Tuning an antibody Fv against a DUF4440 protein

The target was a DUF4440 domain-containing protein from a Flavobacteriaceae bacterium: MFQSQFIFLFILFGLQMQAQTFQKDSLALVSVLQAQEKAWNAYDIDTFMEGYWKSPNLVFCGSGGPVYGWNATKKRYKQAYDNQEKMGKLQFTILNVHALTNNVMQLIGRFQLSRKPKNTSGYFTLLWKRIDGEWKIVSDHTSASS

The starting antibody Fv had this sequence: VH: QVQLTESGPGLVAPSQSLSITCTVSGFSLFNFPVHWVRQPPGKGLEWLVVIMGGGLTSYNSALKSRLSISKDNSKSQVFLKMNSLQTDDTAMYYCARLDFDTYWGQGTTLTVSS VL: DIELTQSPATLSVTPGDSVSLSCRASQSVSSNLHWYQQKSHESPRLLIKYASTLQSGIPSRFSGSGSGTDFTLSINSVETEDFGMYFCQQNSIGTYTFGGGTKLEIK

The site combined a helix, from F22 to E37, with a strand from K89 to H98 and neighbours such as R110 and Q112. Antibody residues carry HC or LC, for heavy or light chain, and are numbered sequentially along each chain; unmarked residues belong to the target. Every structure and every statement about binding here was computed, and none was measured.

The first candidate paired HC N31D with HC T102E, and the modelled interface deteriorated. HC N31 had only brushed L95 and N96, whereas the aspartate made a backbone hydrogen bond to N96. HC 102 had no steady contact in either form. The contacts did not explain the decline, and neither swap was kept.

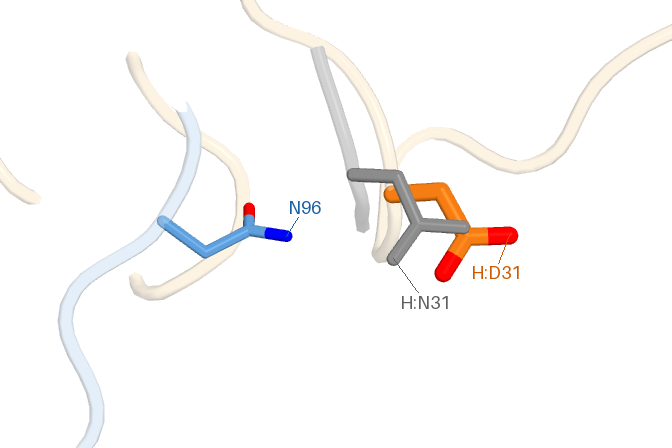
HC N31D beside N96, with the old side chain in gray, the new one in orange and target residues in blue. Here and below, any dashes link polar atoms that lie close in one sampled model; the text counts only contacts that most of the models share.

With HC F30N, computed binding went up. The phenylalanine in CDR-H1 had rested against H98; the asparagine instead made a backbone hydrogen bond to N96, and LC N91 gained a hydrogen bond to Q91. A small polar residue seemed to suit this end of the strand. This became the best design so far, the base for further swaps.

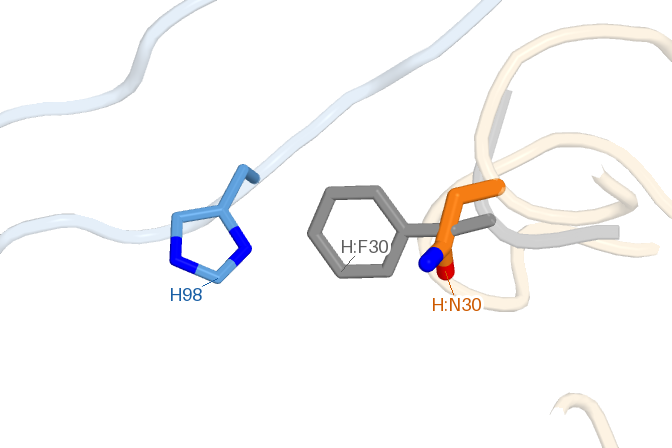
HC F30N with H98.

HC G55Y left computed binding about level. The CDR-H2 glycine had grazed F22 and Q23, and the tyrosine made a backbone hydrogen bond to Q23. Its ring found no packing partner, which may be why it added little, and the swap was dropped.

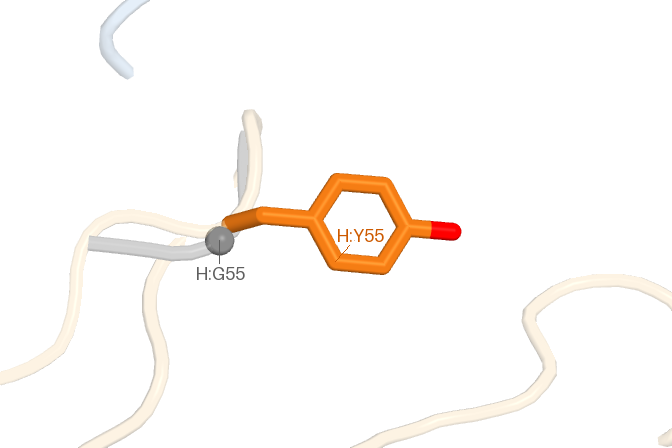
HC G55Y, with no target residue near enough to draw.

Combining HC P33I and LC S31P was expected to hurt badly. HC P33 had packed against L95, while LC S31 lay at the fringe near K89. The candidate could not be placed confidently on the target. Moving proline into or out of a loop changes its backbone freedom, so either swap might have been responsible.

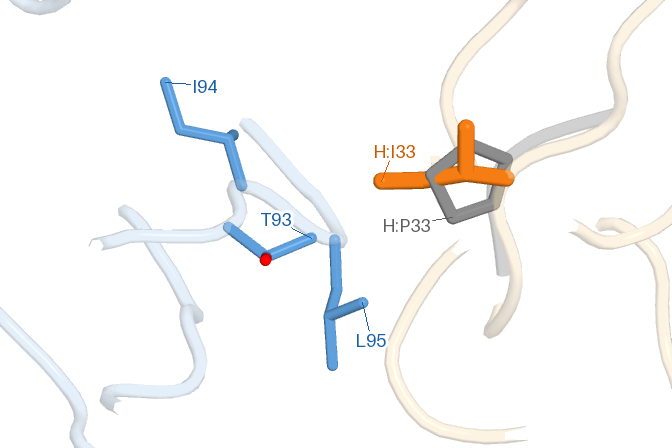
HC P33I overlaid on the earlier pose, with T93, I94 and L95.

HC G53Y sent computed binding sharply down. The glycine had formed backbone-to-backbone hydrogen bonds with L95 and V97, and with tyrosine no reliable binding position emerged. Such pairing needs two chains to lie close together, which a bulky ring probably prevented.

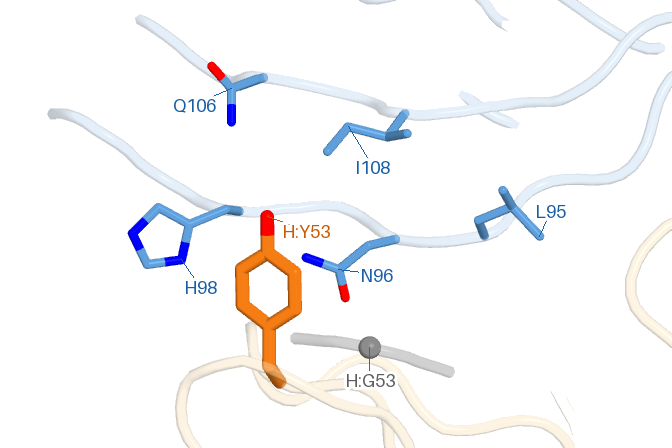
HC G53Y with L95, N96, H98, Q106 and I108.

Next came LC S92D with LC I93L, and the modelled interface deteriorated. LC I93, in CDR-L3, had nestled between helix and strand against V30, L33, Q34, F92 and I94. Leucine retained only a backbone hydrogen bond to Q34, which the new aspartate just reached. The antibody shifted, giving HC D99 a salt bridge with R110 but bringing the positive HC R97 near that same arginine. Lost hydrophobic packing was a plausible cause, though the swaps were not separated.

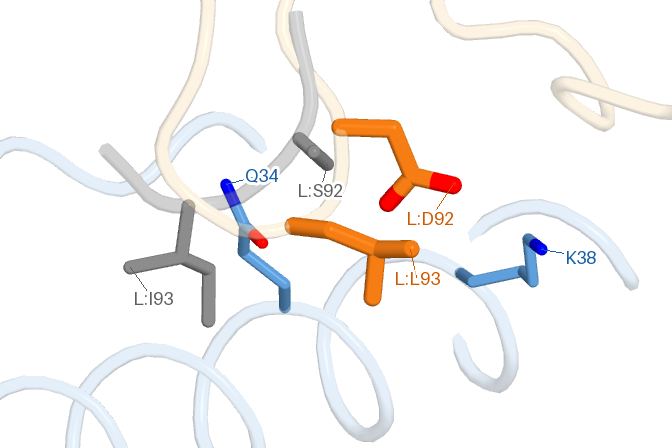
LC I93L and LC S92D with Q34 and K38, the old binder overlaid on the new pose.

LC Y50R together with LC N91D lowered computed binding. Arginine preserved the tyrosine's packing on Q91 and Q112 and added a hydrogen bond to Q91, while aspartate, like the asparagine before it, hydrogen-bonded to Q91. HC D99 lost its packing on T93, however. The extra hydrogen bonding did not make a better design.

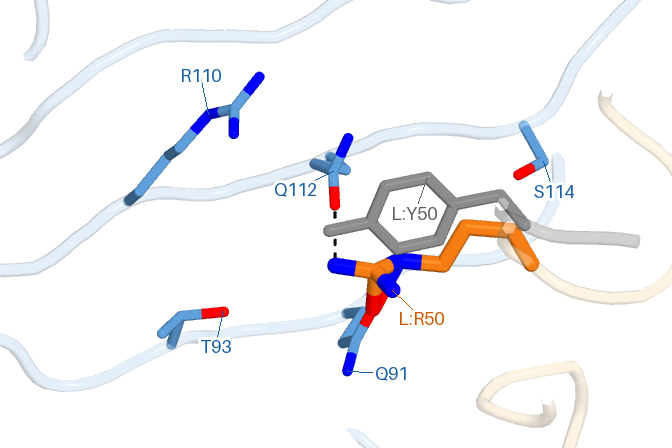
LC Y50R with Q91, T93, R110, Q112 and S114.

The pair LC S31T and LC N32R made no clear difference. In CDR-L1, threonine exchanged a faint contact with K89 for a hydrogen bond to Q91, and arginine kept the packing on Q91 while forming a salt bridge with E37. LC N91 lost its hydrogen bond to Q91, perhaps offsetting these gains. The pair was set aside.

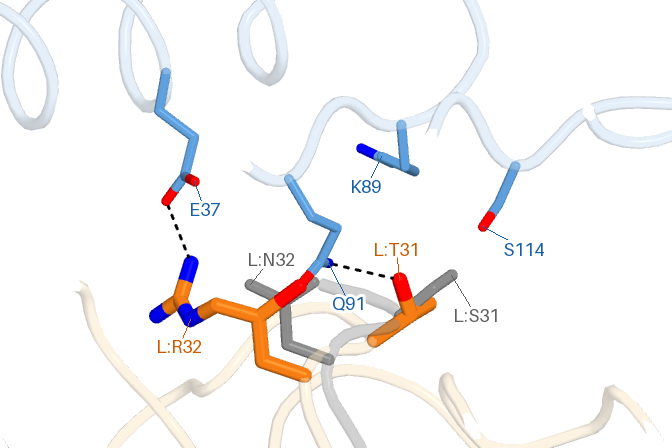
LC N32R and LC S31T with E37, K89, Q91 and S114.

On its own, LC N91D was expected to hurt. The hydrogen bond from this position to Q91 vanished, as did the one from LC T53 to N119, and HC D99 again left T93. Since aspartate had also fared poorly in the pair where it still bonded to Q91, its negative charge may have been the underlying problem.

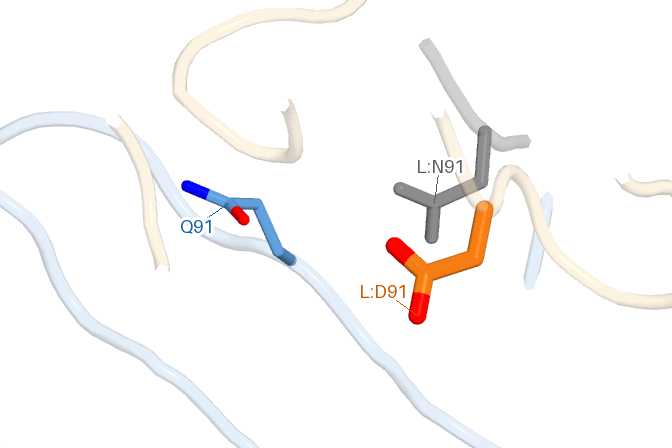
LC N91D with Q91.

Computed binding held steady with HC D99E and LC T53N. Glutamate in CDR-H3 packed on T93 as aspartate had, and asparagine took over the threonine's hydrogen bond to N119. Nearby bonds reshuffled, but these looked like exchanges of equivalent chemistry, and neither was adopted.

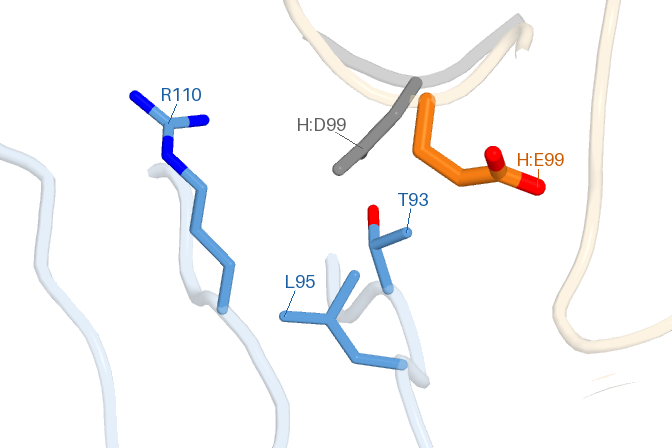
HC D99E with T93, L95 and R110.

With HC P33L and LC I93A, the modelled interface deteriorated severely. No trustworthy arrangement of the complex remained. The swaps had replaced the proline against L95 and trimmed the isoleucine between helix and strand to a methyl side chain. Both positions had now featured in two losing pairs, suggesting sensitivity without isolating either.

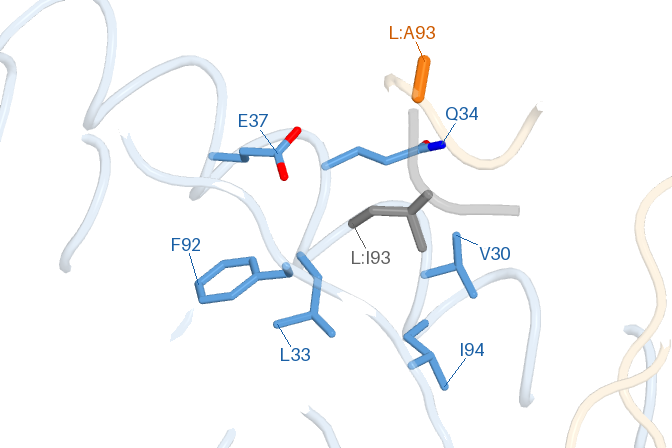
LC I93A overlaid on the earlier pose, with V30, L33, Q34, E37, F92 and I94.

HC G54N was expected to hurt a great deal. The glycine had only skimmed F22, N96 and V97, yet with asparagine the antibody could not be positioned with confidence. This part of CDR-H2 may have needed glycine's small size or its unusual backbone angles.

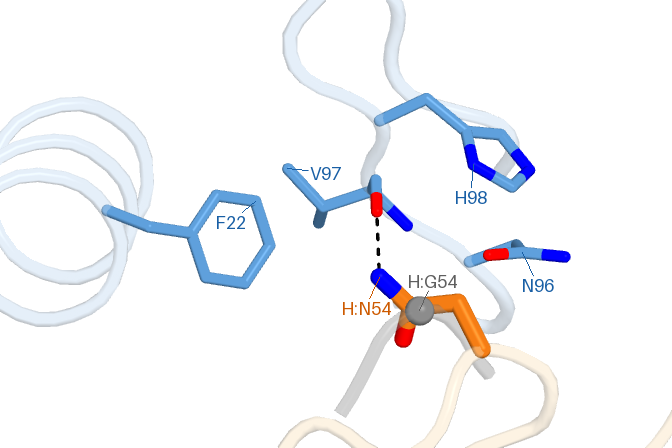
HC G54N with F22, N96, V97 and H98.

When LC N32R was joined by LC G94L, the modelled interface improved. Arginine again bridged to E37 and packed on Q91. Leucine, where glycine had made no steady contact, covered the hydrophobic L27 and V30 on the helix. The hydrogen bonds from LC N91 to Q91 and LC I93 to Q34 were lost. The arginine's earlier neutral pairing hinted that leucine mattered, but leucine was never tried alone. Both entered the best design so far.

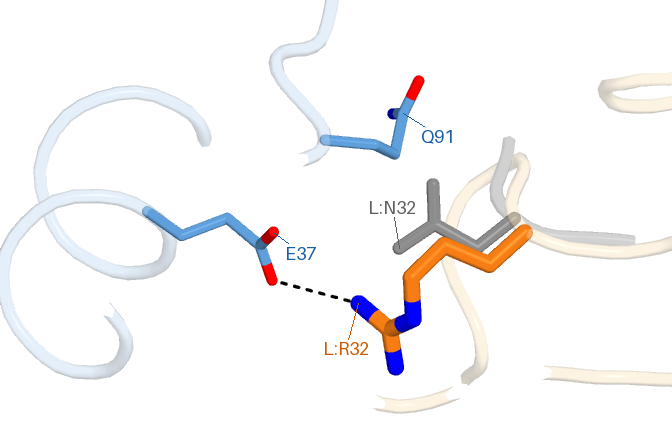
LC N32R with E37 and Q91.

HC D99E plus LC R32L brought computed binding down. Leucine packed on Q91 and Q112 but could not form the salt bridge with E37, and glutamate moved from T93 to L95. HC G53 also lost its backbone pairing with L95 and V97. Because HC D99E had been tolerated in another pair, removing the arginine was the likelier cause.

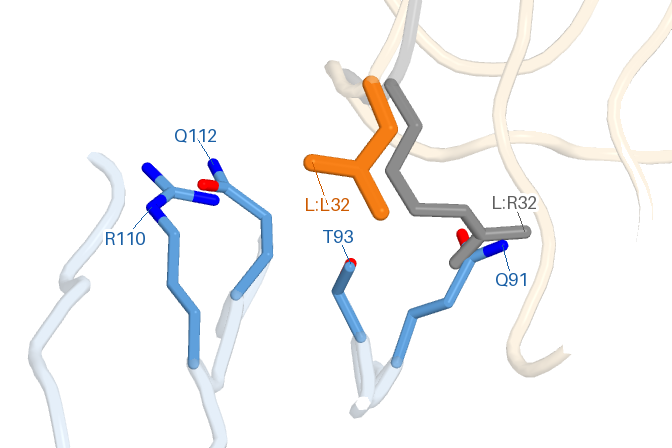
LC R32L with Q91, T93, R110 and Q112, the old binder overlaid on the new pose.

HC M52F with LC S92D raised computed binding. Phenylalanine packed on I94 as methionine had, perhaps offering a broader, more rigid surface, and aspartate lightly touched Q34, where serine had no steady contact. HC N31 gained a backbone hydrogen bond to N96, and LC Y50 a hydrogen bond to R110. Credit could not be divided, and both swaps were carried forward.

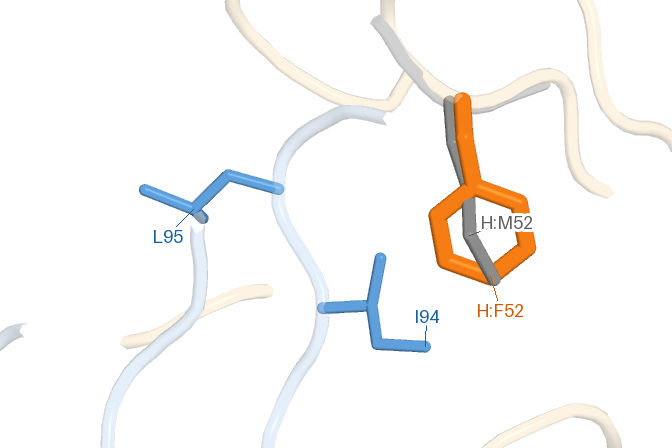
HC M52F with I94 and L95.

With HC G54S, computed binding fell steeply. Serine turned glycine's faint contacts into hydrogen bonds with N96, V97 and H98, but HC G53 lost its backbone pairing with V97, and HC N31 its bond to N96. Taken with the asparagine result, this suggested that even a small side chain here disturbed the loop's fit to the strand.

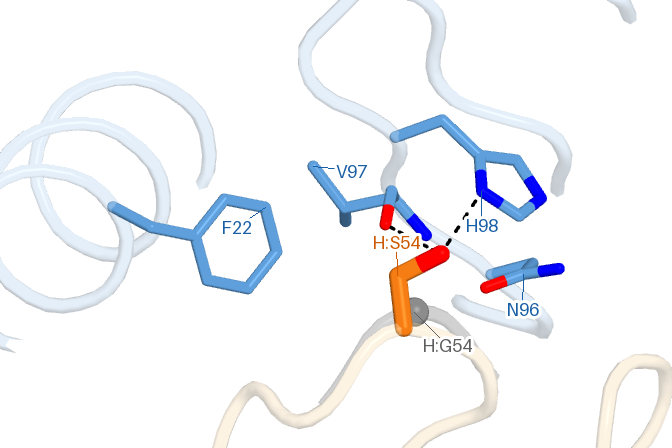
HC G54S with F22, N96, V97 and H98.

The best design overall carried HC F30N, HC M52F, LC N32R, LC S92D and LC G94L. Its modelled interface was confident and much improved over the start. Its sequence was: VH: QVQLTESGPGLVAPSQSLSITCTVSGFSLNNFPVHWVRQPPGKGLEWLVVIFGGGLTSYNSALKSRLSISKDNSKSQVFLKMNSLQTDDTAMYYCARLDFDTYWGQGTTLTVSS VL: DIELTQSPATLSVTPGDSVSLSCRASQSVSSRLHWYQQKSHESPRLLIKYASTLQSGIPSRFSGSGSGTDFTLSINSVETEDFGMYFCQQNDILTYTFGGGTKLEIK

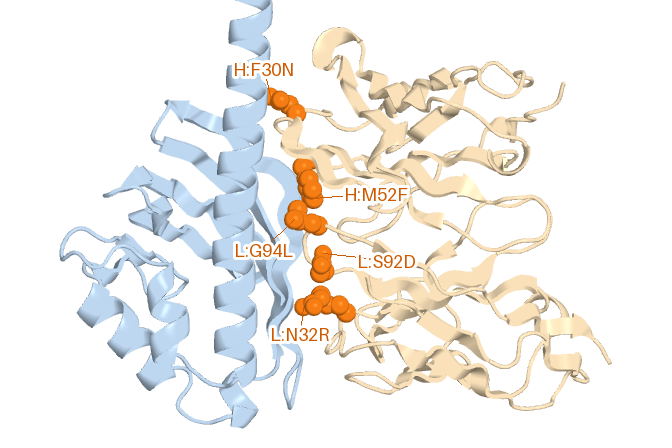
The final complex, with the target in pale blue, the antibody in pale orange and changed side chains as orange spheres.

Along the target's strand, the predictions favored glycine at HC 53, pairing with the backbone of L95 and V97, and glycine again at HC 54. They preferred asparagine to phenylalanine at HC 30, near N96 and H98. The best design also set HC F32 and HC P33 against L95, and an aromatic HC F52 against I94.

Toward the helix, the predictions favored hydrophobic side chains: isoleucine at LC 93 among V30, L33, F92 and I94, and leucine at LC 94 over L27 and V30. The polar patch appeared best served by arginine at LC 32 reaching E37, tyrosine at LC 50 against Q91, R110 and Q112, and neutral asparagine at LC 91.

They argued against replacing the glycines at HC 53 and HC 54 or putting aspartate at LC 91, and, less firmly, against disturbing HC P33, LC I93 or LC R32. New hydrogen bonds were a poor guide to predicted binding when they came at the expense of existing packing or backbone pairing.